# Editing a minibinder against a Campylobacter ribonuclease HII

The surface this 68-residue minibinder covered on ribonuclease HII, from an unclassified Campylobacter, consisted of an exposed β-strand edge and the helices beside it, mixing acidic and hydrophobic side chains. All structures and binding changes here came from computer prediction, with no laboratory measurement.

Target sequence: MIGIDEAGRGAFAGPLVLAACKLKININELNDSKKLSAKKRENLYEIIKQNSDYLVVFVDNEYIDLNGIRAAYQKALGEIIEHFEKDELLFDGNTDYGMGIKTLINADEIEPCVMAASILAKVSRDNFMANLDDNLYDYKSHKGYGTKTHIEAIKIHGLSLLHRRSFCAKYSR

Starting binder: MSRRRFIVRFRPDRESFVVAAGDPEELLDHIAPYLAEKLGVPREEVRASELEEAIELLRSYGFEVEER

A model of the two together, with the target as the first chain:
């Protein structure tokens, strides 16, 4: 079984990230449905990468604006299908975006490989956002999501090249 | 706007980037955090005047680049 999950679906800035993960070992912390702390997620991120076959796919904000969010998911899932066996895939949620893969609502709480994919997507995206050369929007804190602080920065500075204009243009001056 | 669509893959880290870019600096900007973090290449050291030059430059750093 190969788990898939995403991060950044609703963010105002930065990429949509999908990850796929096939675990090579049992990682006990992934069988616990309890919410993981940010520090615990970062530690597990390294363990998962060392003990799985995985792929992380970043879909940039310009692609999302040009083609729409549905096409962004389809493109990222297409990369995963080229890397892994399609009939072994399980995507967290209620839609496969027409790609012909299995889905399960709350799969990240049920299947350890989907929880692993969730961690890969989340930590990879958070690291991308934290490493941006940014002195205007504070992406490290809100990871590009539409927090009050982020909206205030948009009103002052306008939209950056990393903003999803279709999601947030109404807040720019 | 005449944006072209690319898949940029870095096989050693098992990462792929789906990007839309109309010019070379736009393409490089979307990969810039990865270049700095993983390869230690400052964004300002990476310049291209044409999109094809940017593609070849990414390939020289070990990226696989496909236009789709």
């Amino acid at each position: 079984m190969i788990g898939i999950d995403e991060a950044g679906r609703g963010a105002f800035a930065g990429p949509l990230v999908l990850a796929a993960c096939k675990l090579k070992i049992n990682i006990n912390e992934l069988n616990d449905s309890k919410k993981l702390s940010a520090k615990k997620r970062e530690n597990l991120y390294e363990i998962i990468k060392q003990n799985s076959d995985y792929l992380v796919v970043f879909v940039d904000n310009e692609y999302i604006d040009l083609n729409g969010i549905r096409a962004a998911y389809q493109k990222a899932l297409g990369e995963i299908i080229e890397h892994f066996e399609k009939d072994e895939l399980l995507f967290d949620g209620n839609t496969d975006y027409g790609m012909g893969i299995k889905t399960l609502i709350n799969a990240d709480e049920i299947e350890p490989c989907v929880m692993a994919a969730s961690i890969l997507a989340k930590v990879s995206r958070d690291n991308f956002m934290a490493n941006l050369d940014d002195n205007l929007y504070d992406y490290k804190s809100h990871k590009g999501y539409g927090t009050k602080t982020h909206i205030e920065a948009i009103k002052i500075h306008g939209l950056s090249l990393l903003h999803r204009r279709s999601f947030c243009a109404k807040y720019s001056r | 706007m005449s944006r072209r669509r690319f898949i940029v893959r870095f096989r050693p880290d098992r990462e792929s980037f789906v990007v839309a870019a109309g010019d070379p600096e736009e393409l490089l900007d979307h990969i810039a955090p990865y270049l700095a973090e993983k390869l230690g290449v400052p964004r300002e050291e990476v310049r291209a005047s044409e999109l094809e030059e940017a593609i070849e430059l990414l390939r020289s750093y070990g990226f696989e680049v496909e236009e789709r």

The binder's second strand paired with the target's backbone at Val56, Phe58 and Asp60. Each candidate carried edits to the binder and was compared with the baseline, the best design up to that point.

## Arg14→Gly + Glu15→Ala + Ser16→Pro + Ala20→Asp

These edits all lay in the pairing strand. Arg14 had formed a salt bridge with target Asp53, Glu15 had rested against target Phe58, Ser16 had hydrogen-bonded to the target's backbone, and Ala20 had touched target Glu62 and Tyr63.

The candidate was a much poorer predicted binder, with no reliable placement on the target. Proline lacks a backbone NH and glycine makes strands floppy, so disrupted pairing was a plausible cause.

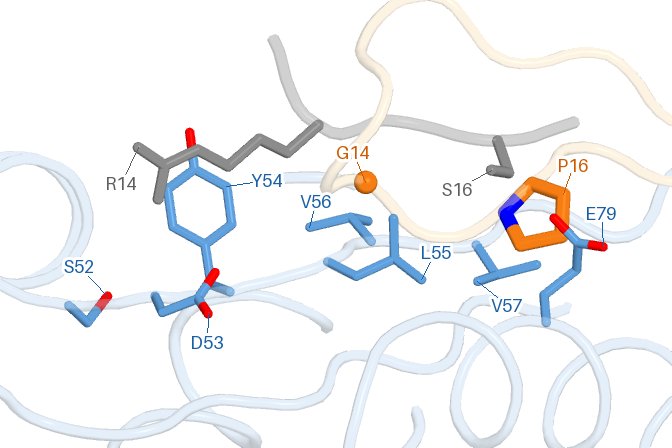
Arg14→Gly and Ser16→Pro, overlaid on the baseline pose near target Asp53 and Val56, with old side chains gray, new ones orange and target residues blue. Throughout, dashed lines are the polar contacts of just the one model drawn; the discussion ignores those that don't recur across predictions.

## Arg3→Lys + Asp13→Tyr + Glu15→Phe + Val18→Met

On the target, Arg3 had paired with Glu62, Asp13 had grazed Tyr54, and Glu15 had touched Phe58. Val18 had joined the backbone pairing while nestling among target Val59, Tyr63 and Lys75.

This version was expected to bind far more weakly and found no dependable pose. Methionine may have fitted poorly where compact valine had sat, though any of the edits could have contributed.

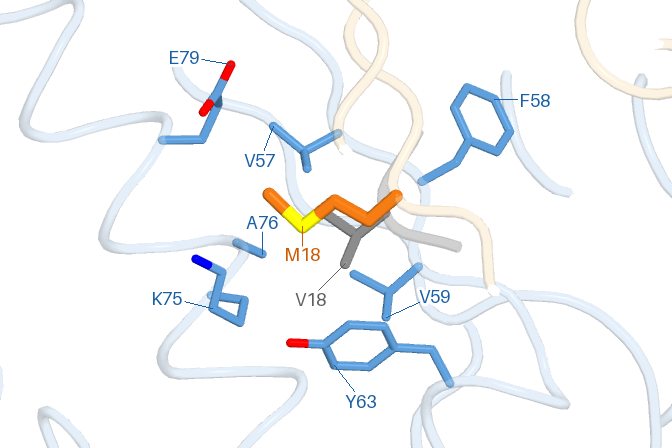
Val18→Met beside target Val59, Tyr63 and Lys75.

## Arg14→Asp + Ser16→Leu + Ala20→Asp

Arg14 had engaged target Asp53 and Tyr54, Ser16 had hydrogen-bonded to target Glu79, and Ala20 had sat by target Asp60 and Glu62.

The result was a far poorer predicted binder whose position was uncertain. Both new aspartates would have faced acidic target residues, making repulsion a likely factor.

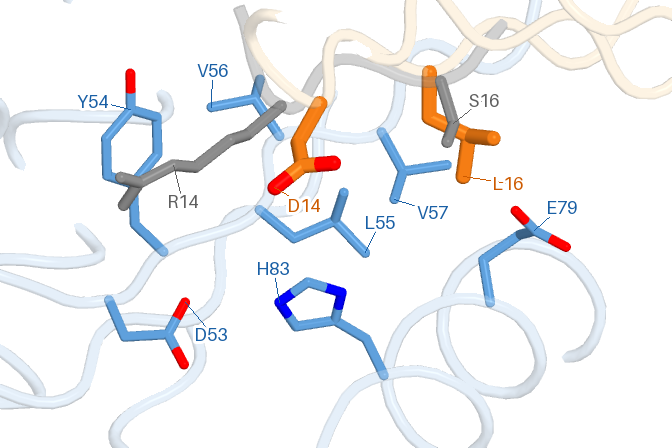
Arg14→Asp and Ser16→Leu, overlaid on the baseline pose near target Asp53, Val57 and Glu79.

## Glu37→Gln

Glu37, in the binder's first helix, had only brushed target Asn131. With glutamine there, the design was expected to be a stronger binder and became the baseline.

Gln37 lay against Asn131 and hydrogen-bonded to it. An amide can both donate and accept hydrogen bonds, which probably suited this neutral partner.

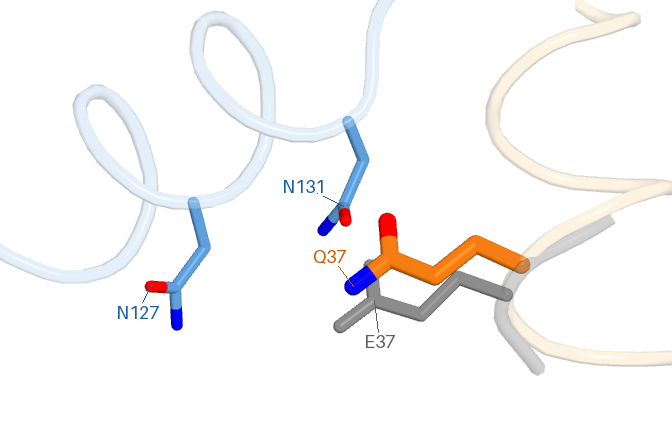
Glu37→Gln near target Asn127 and Asn131.

## Arg14→Gly + Ser16→Pro + Leu28→Asp + His30→Leu

Arg14 and Ser16 had paired with the target's strand. In the binder's helix, Leu28 had made no lasting target contact, while His30 had hydrogen-bonded to target Asp60.

A much weaker binder was predicted, without a credible pose. Besides the likely damage to the strand, leucine could not supply histidine's hydrogen bond.

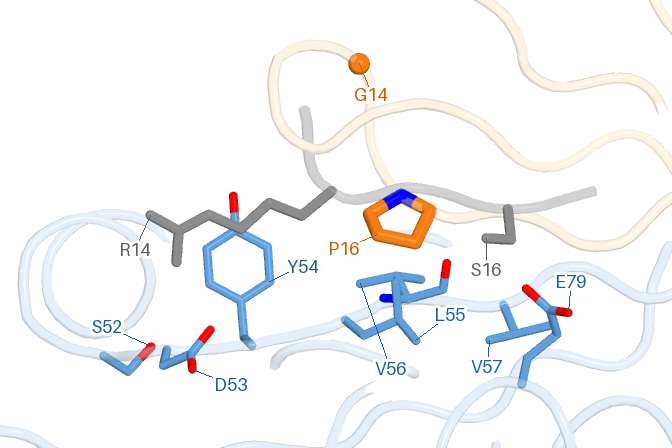
Ser16→Pro and Arg14→Gly, overlaid on the baseline pose along target Asp53 to Val57.

## Arg3→His + Ile7→Ser + Arg14→Met + Ala20→Asn

Arg3 and Arg14 had made salt bridges to target Glu62 and Asp53. Ile7 had leaned on target Lys75 and Glu79, and Ala20 on target Glu62 and Tyr63.

This was a much poorer predicted binder, and its docking was unresolved. Giving up both arginines probably weakened the attraction to the acidic surface.

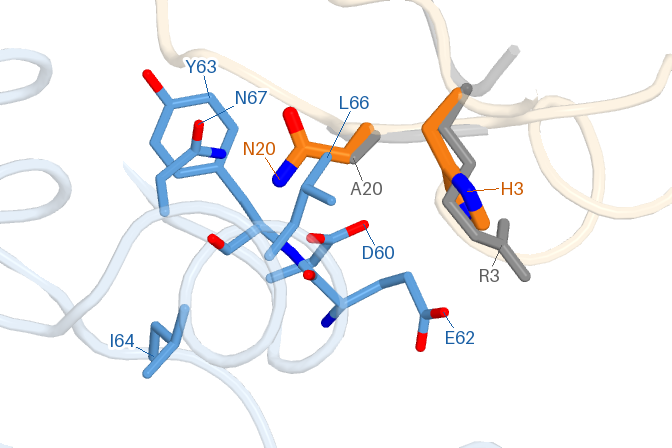
Ala20→Asn and Arg3→His, overlaid on the baseline pose near target Glu62 and Tyr63.

## Arg3→Tyr + Ser16→Val + Val19→Ile

Arg3 had paired with target Glu62, Ser16 had contacted target Val57 and Glu79, and Val19 had touched target Asp60. The combination was a better predicted binder, and all three edits were carried forward.

Tyr3 hydrogen-bonded to target Glu62 and reached Leu66, while Ile19 stayed against Asp60. Val16 preserved the backbone pairing and lay against target Leu55, Val57 and Glu79. Valine favors strands and plausibly suited these partly hydrophobic surroundings, although its contribution was not isolated.

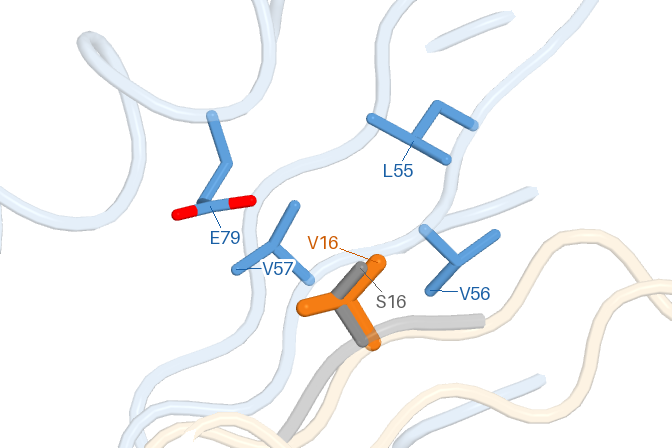
Ser16→Val among target Leu55, Val57 and Glu79.

## Ala20→Asp

Ala20 had made a backbone hydrogen bond to target Asp60 and fitted against Glu62 and Tyr63. Aspartate here gave a far poorer predicted binder.

Asp20 kept those contacts, reached target Leu66 and hydrogen-bonded to Asn67. The additions apparently could not offset a larger, negative side chain in an acidic neighborhood.

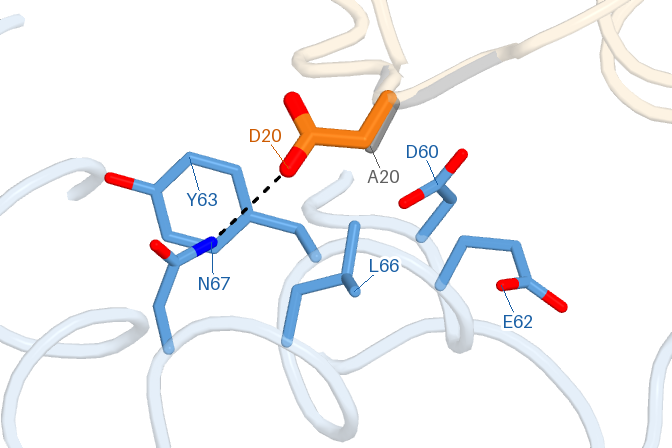
Ala20→Asp near target Asp60, Glu62 and Asn67.

## Ala20→Leu

Here an uncharged side chain replaced the alanine beside target Glu62 and Tyr63. The candidate was expected to be a weaker binder.

Leu20 also reached target Leu66, but the binder's Arg5 lost its hydrogen bond to target Asn67. Bulk itself seemed unwelcome, and aspartate's larger penalty suggested an added cost from charge.

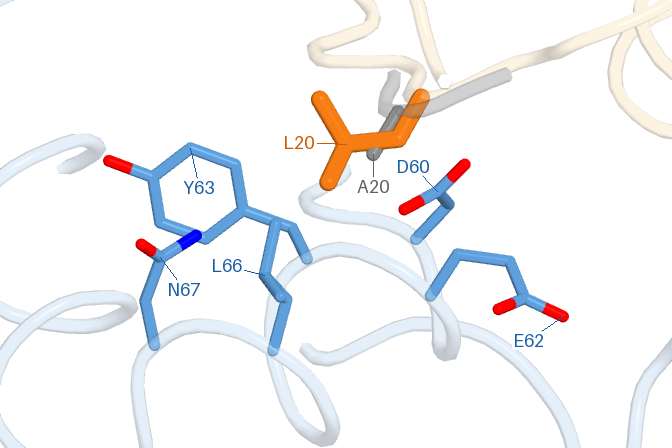
Ala20→Leu near target Tyr63, Leu66 and Asn67.

## Arg14→Gly + Ala20→Asp + Tyr34→Ile

Arg14 had contacted target Ser52 through Val56, Ala20 had adjoined target Tyr63, and Tyr34 had lacked a consistent partner.

The candidate was expected to be a far weaker binder and had no trustworthy pose. Asp20 had been costly alone, so the roles of the other edits remained unclear.

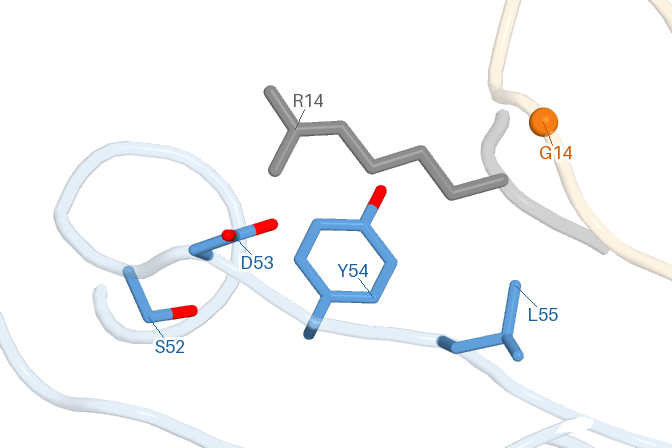
Arg14→Gly, overlaid on the baseline pose beside target Ser52 to Leu55.

## Ser49→Met

The binder's Ser49 sat in a loop without regular target contact. Methionine made the design a poorer predicted binder.

Met49 did not engage the target either. Elsewhere, binder Ile7 regained contacts while Arg68 lost its salt bridge to target Glu79, but these shifts offered no clear explanation.

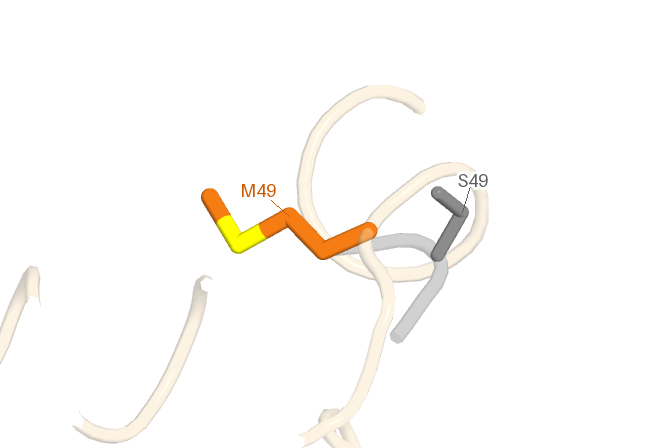
Ser49→Met, with no target residue close enough to draw.

## Tyr3→Arg + Asp13→Arg + His30→Lys + Lys38→Val

Tyr3, Asp13 and His30 had hydrogen-bonded to target Glu62, Tyr54 and Asp60, respectively. Lys38 had sat near the similarly charged target Lys49. Together the edits were expected to make a stronger binder, and this became the baseline.

Arg3 restored the salt bridge to target Glu62, and Lys30 formed bridges to Asp60 and Glu62. Val38 removed one possible repulsion from target Lys49, although Arg13 introduced another while keeping its backbone bond to Tyr54. Better overall charge matching probably helped, but no edit could be credited individually.

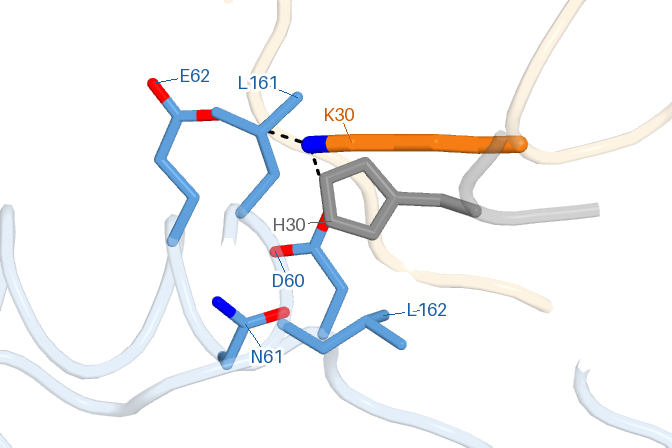
His30→Lys beside target Asp60 and Glu62.

## Arg3→Phe + Phe17→Leu + Val18→Asn + Ile19→His

Arg3 had contacted target Glu62 and Leu66, and Phe17 had met target Phe58. Val18 had sat against target Val59 and Tyr63, while Ile19 had skimmed target Asp60.

Predicted binding was much weaker, with no settled arrangement. A lost salt bridge and polar asparagine in a hydrophobic spot were both plausible causes.

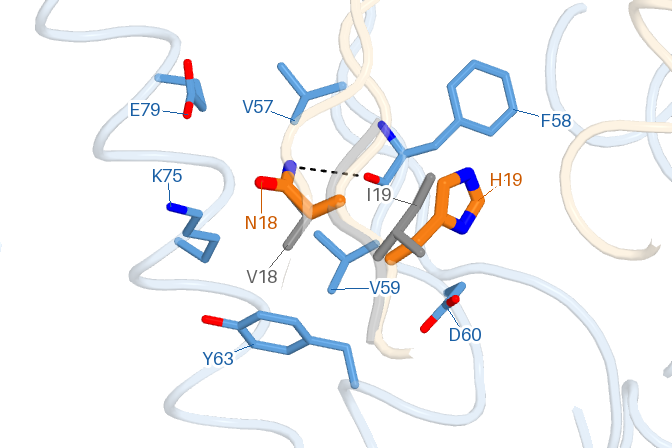
Val18→Asn and Ile19→His near target Val59, Asp60 and Tyr63.

## Arg13→Met + Glu15→Ser + Phe17→Ile

Arg13 had made a backbone bond to target Tyr54, while Glu15 and Phe17 had both touched target Phe58. This candidate was a poorer predicted binder.

Met13 and Ser15 made only glancing contacts, although Ile17 still met Phe58. A looser fit along the strand may have outweighed any relief of repulsion from target Lys49.

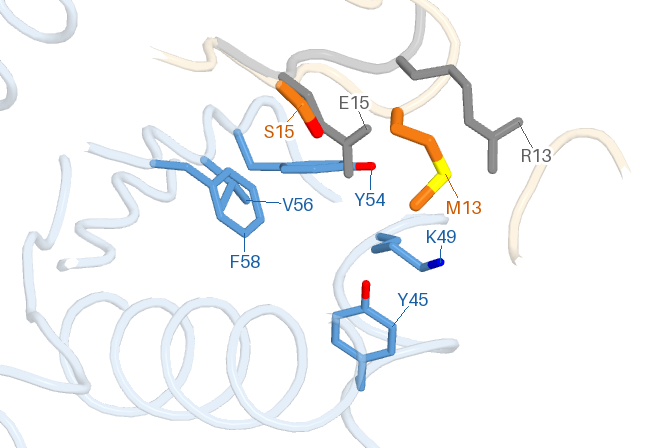
Arg13→Met and Glu15→Ser near target Lys49, Tyr54 and Phe58.

## Ala20→Asp

Ala20 still adjoined target Asp60, Glu62 and Tyr63, now in a baseline containing Lys30. Once again, aspartate was expected to make a much weaker binder.

Asp20 lay near the negative charge of target Asp60, and binder Ile7 lost contact with target Lys75 and Glu79. The more positive binder apparently did not compensate for the mismatch.

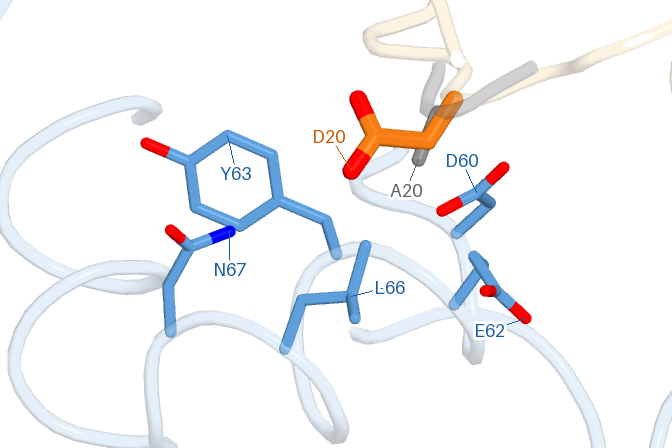
Ala20→Asp among target Asp60, Glu62 and Tyr63.

## Val16→Pro

Val16 had formed backbone hydrogen bonds with target Val56 and Phe58. Proline alone produced a far poorer predicted binder that could not be placed reliably.

Its ring and missing NH probably broke the strand pairing, which may also have undermined the earlier candidates containing Pro16.

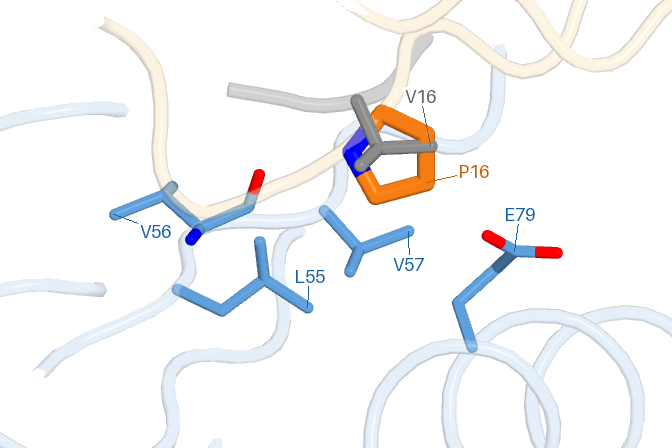
Val16→Pro, overlaid on the baseline pose near target Leu55 to Val57 and Glu79.

## The final design

The best design came from Tyr3→Arg + Asp13→Arg + His30→Lys + Lys38→Val. It was a far better predicted binder than the start, with a confidently modelled interface. It retained Asp13→Arg + Ser16→Val + Val19→Ile + His30→Lys + Glu37→Gln + Lys38→Val, although Gln37 no longer showed a steady target contact.

Final binder: MSRRRFIVRFRPRREVFVIAAGDPEELLDKIAPYLAQVLGVPREEVRASELEEAIELLRSYGFEVEER

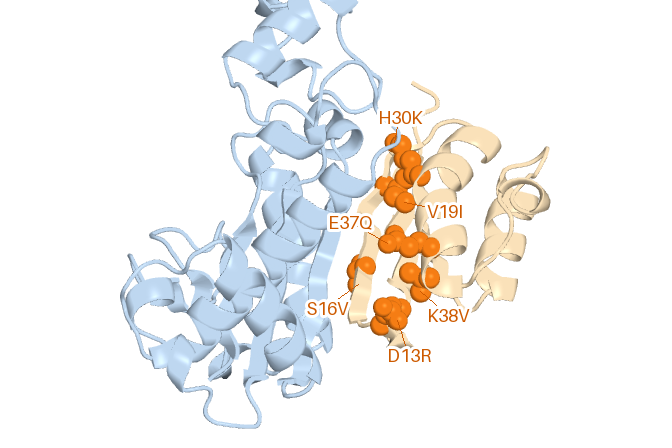
The final complex, with the target pale blue, the binder pale orange and side chains that differ from the start as orange spheres.

## What this target wants

The predictions favored an intact strand at binder positions 14 to 20, paired with target Val56, Phe58 and Asp60. The best design used compact valines at 16 and 18, Glu15 and Phe17 against target Phe58, and a small alanine at 20. From the neighboring strand, Arg5 and Ile7 covered the target's helices.

Around this core, the predictions leaned toward positive side chains facing the target's acids: Arg3 at Glu62, Arg9 at Glu79 and Glu82, Arg14 at Asp53, and Lys30 at Asp60 and Glu62. These preferences rested on contacts and combined edits. The clearest things to avoid, each predicted to weaken binding on its own, were proline at 16, aspartate or bulky leucine at 20 and, for unclear reasons, methionine at binder position 49.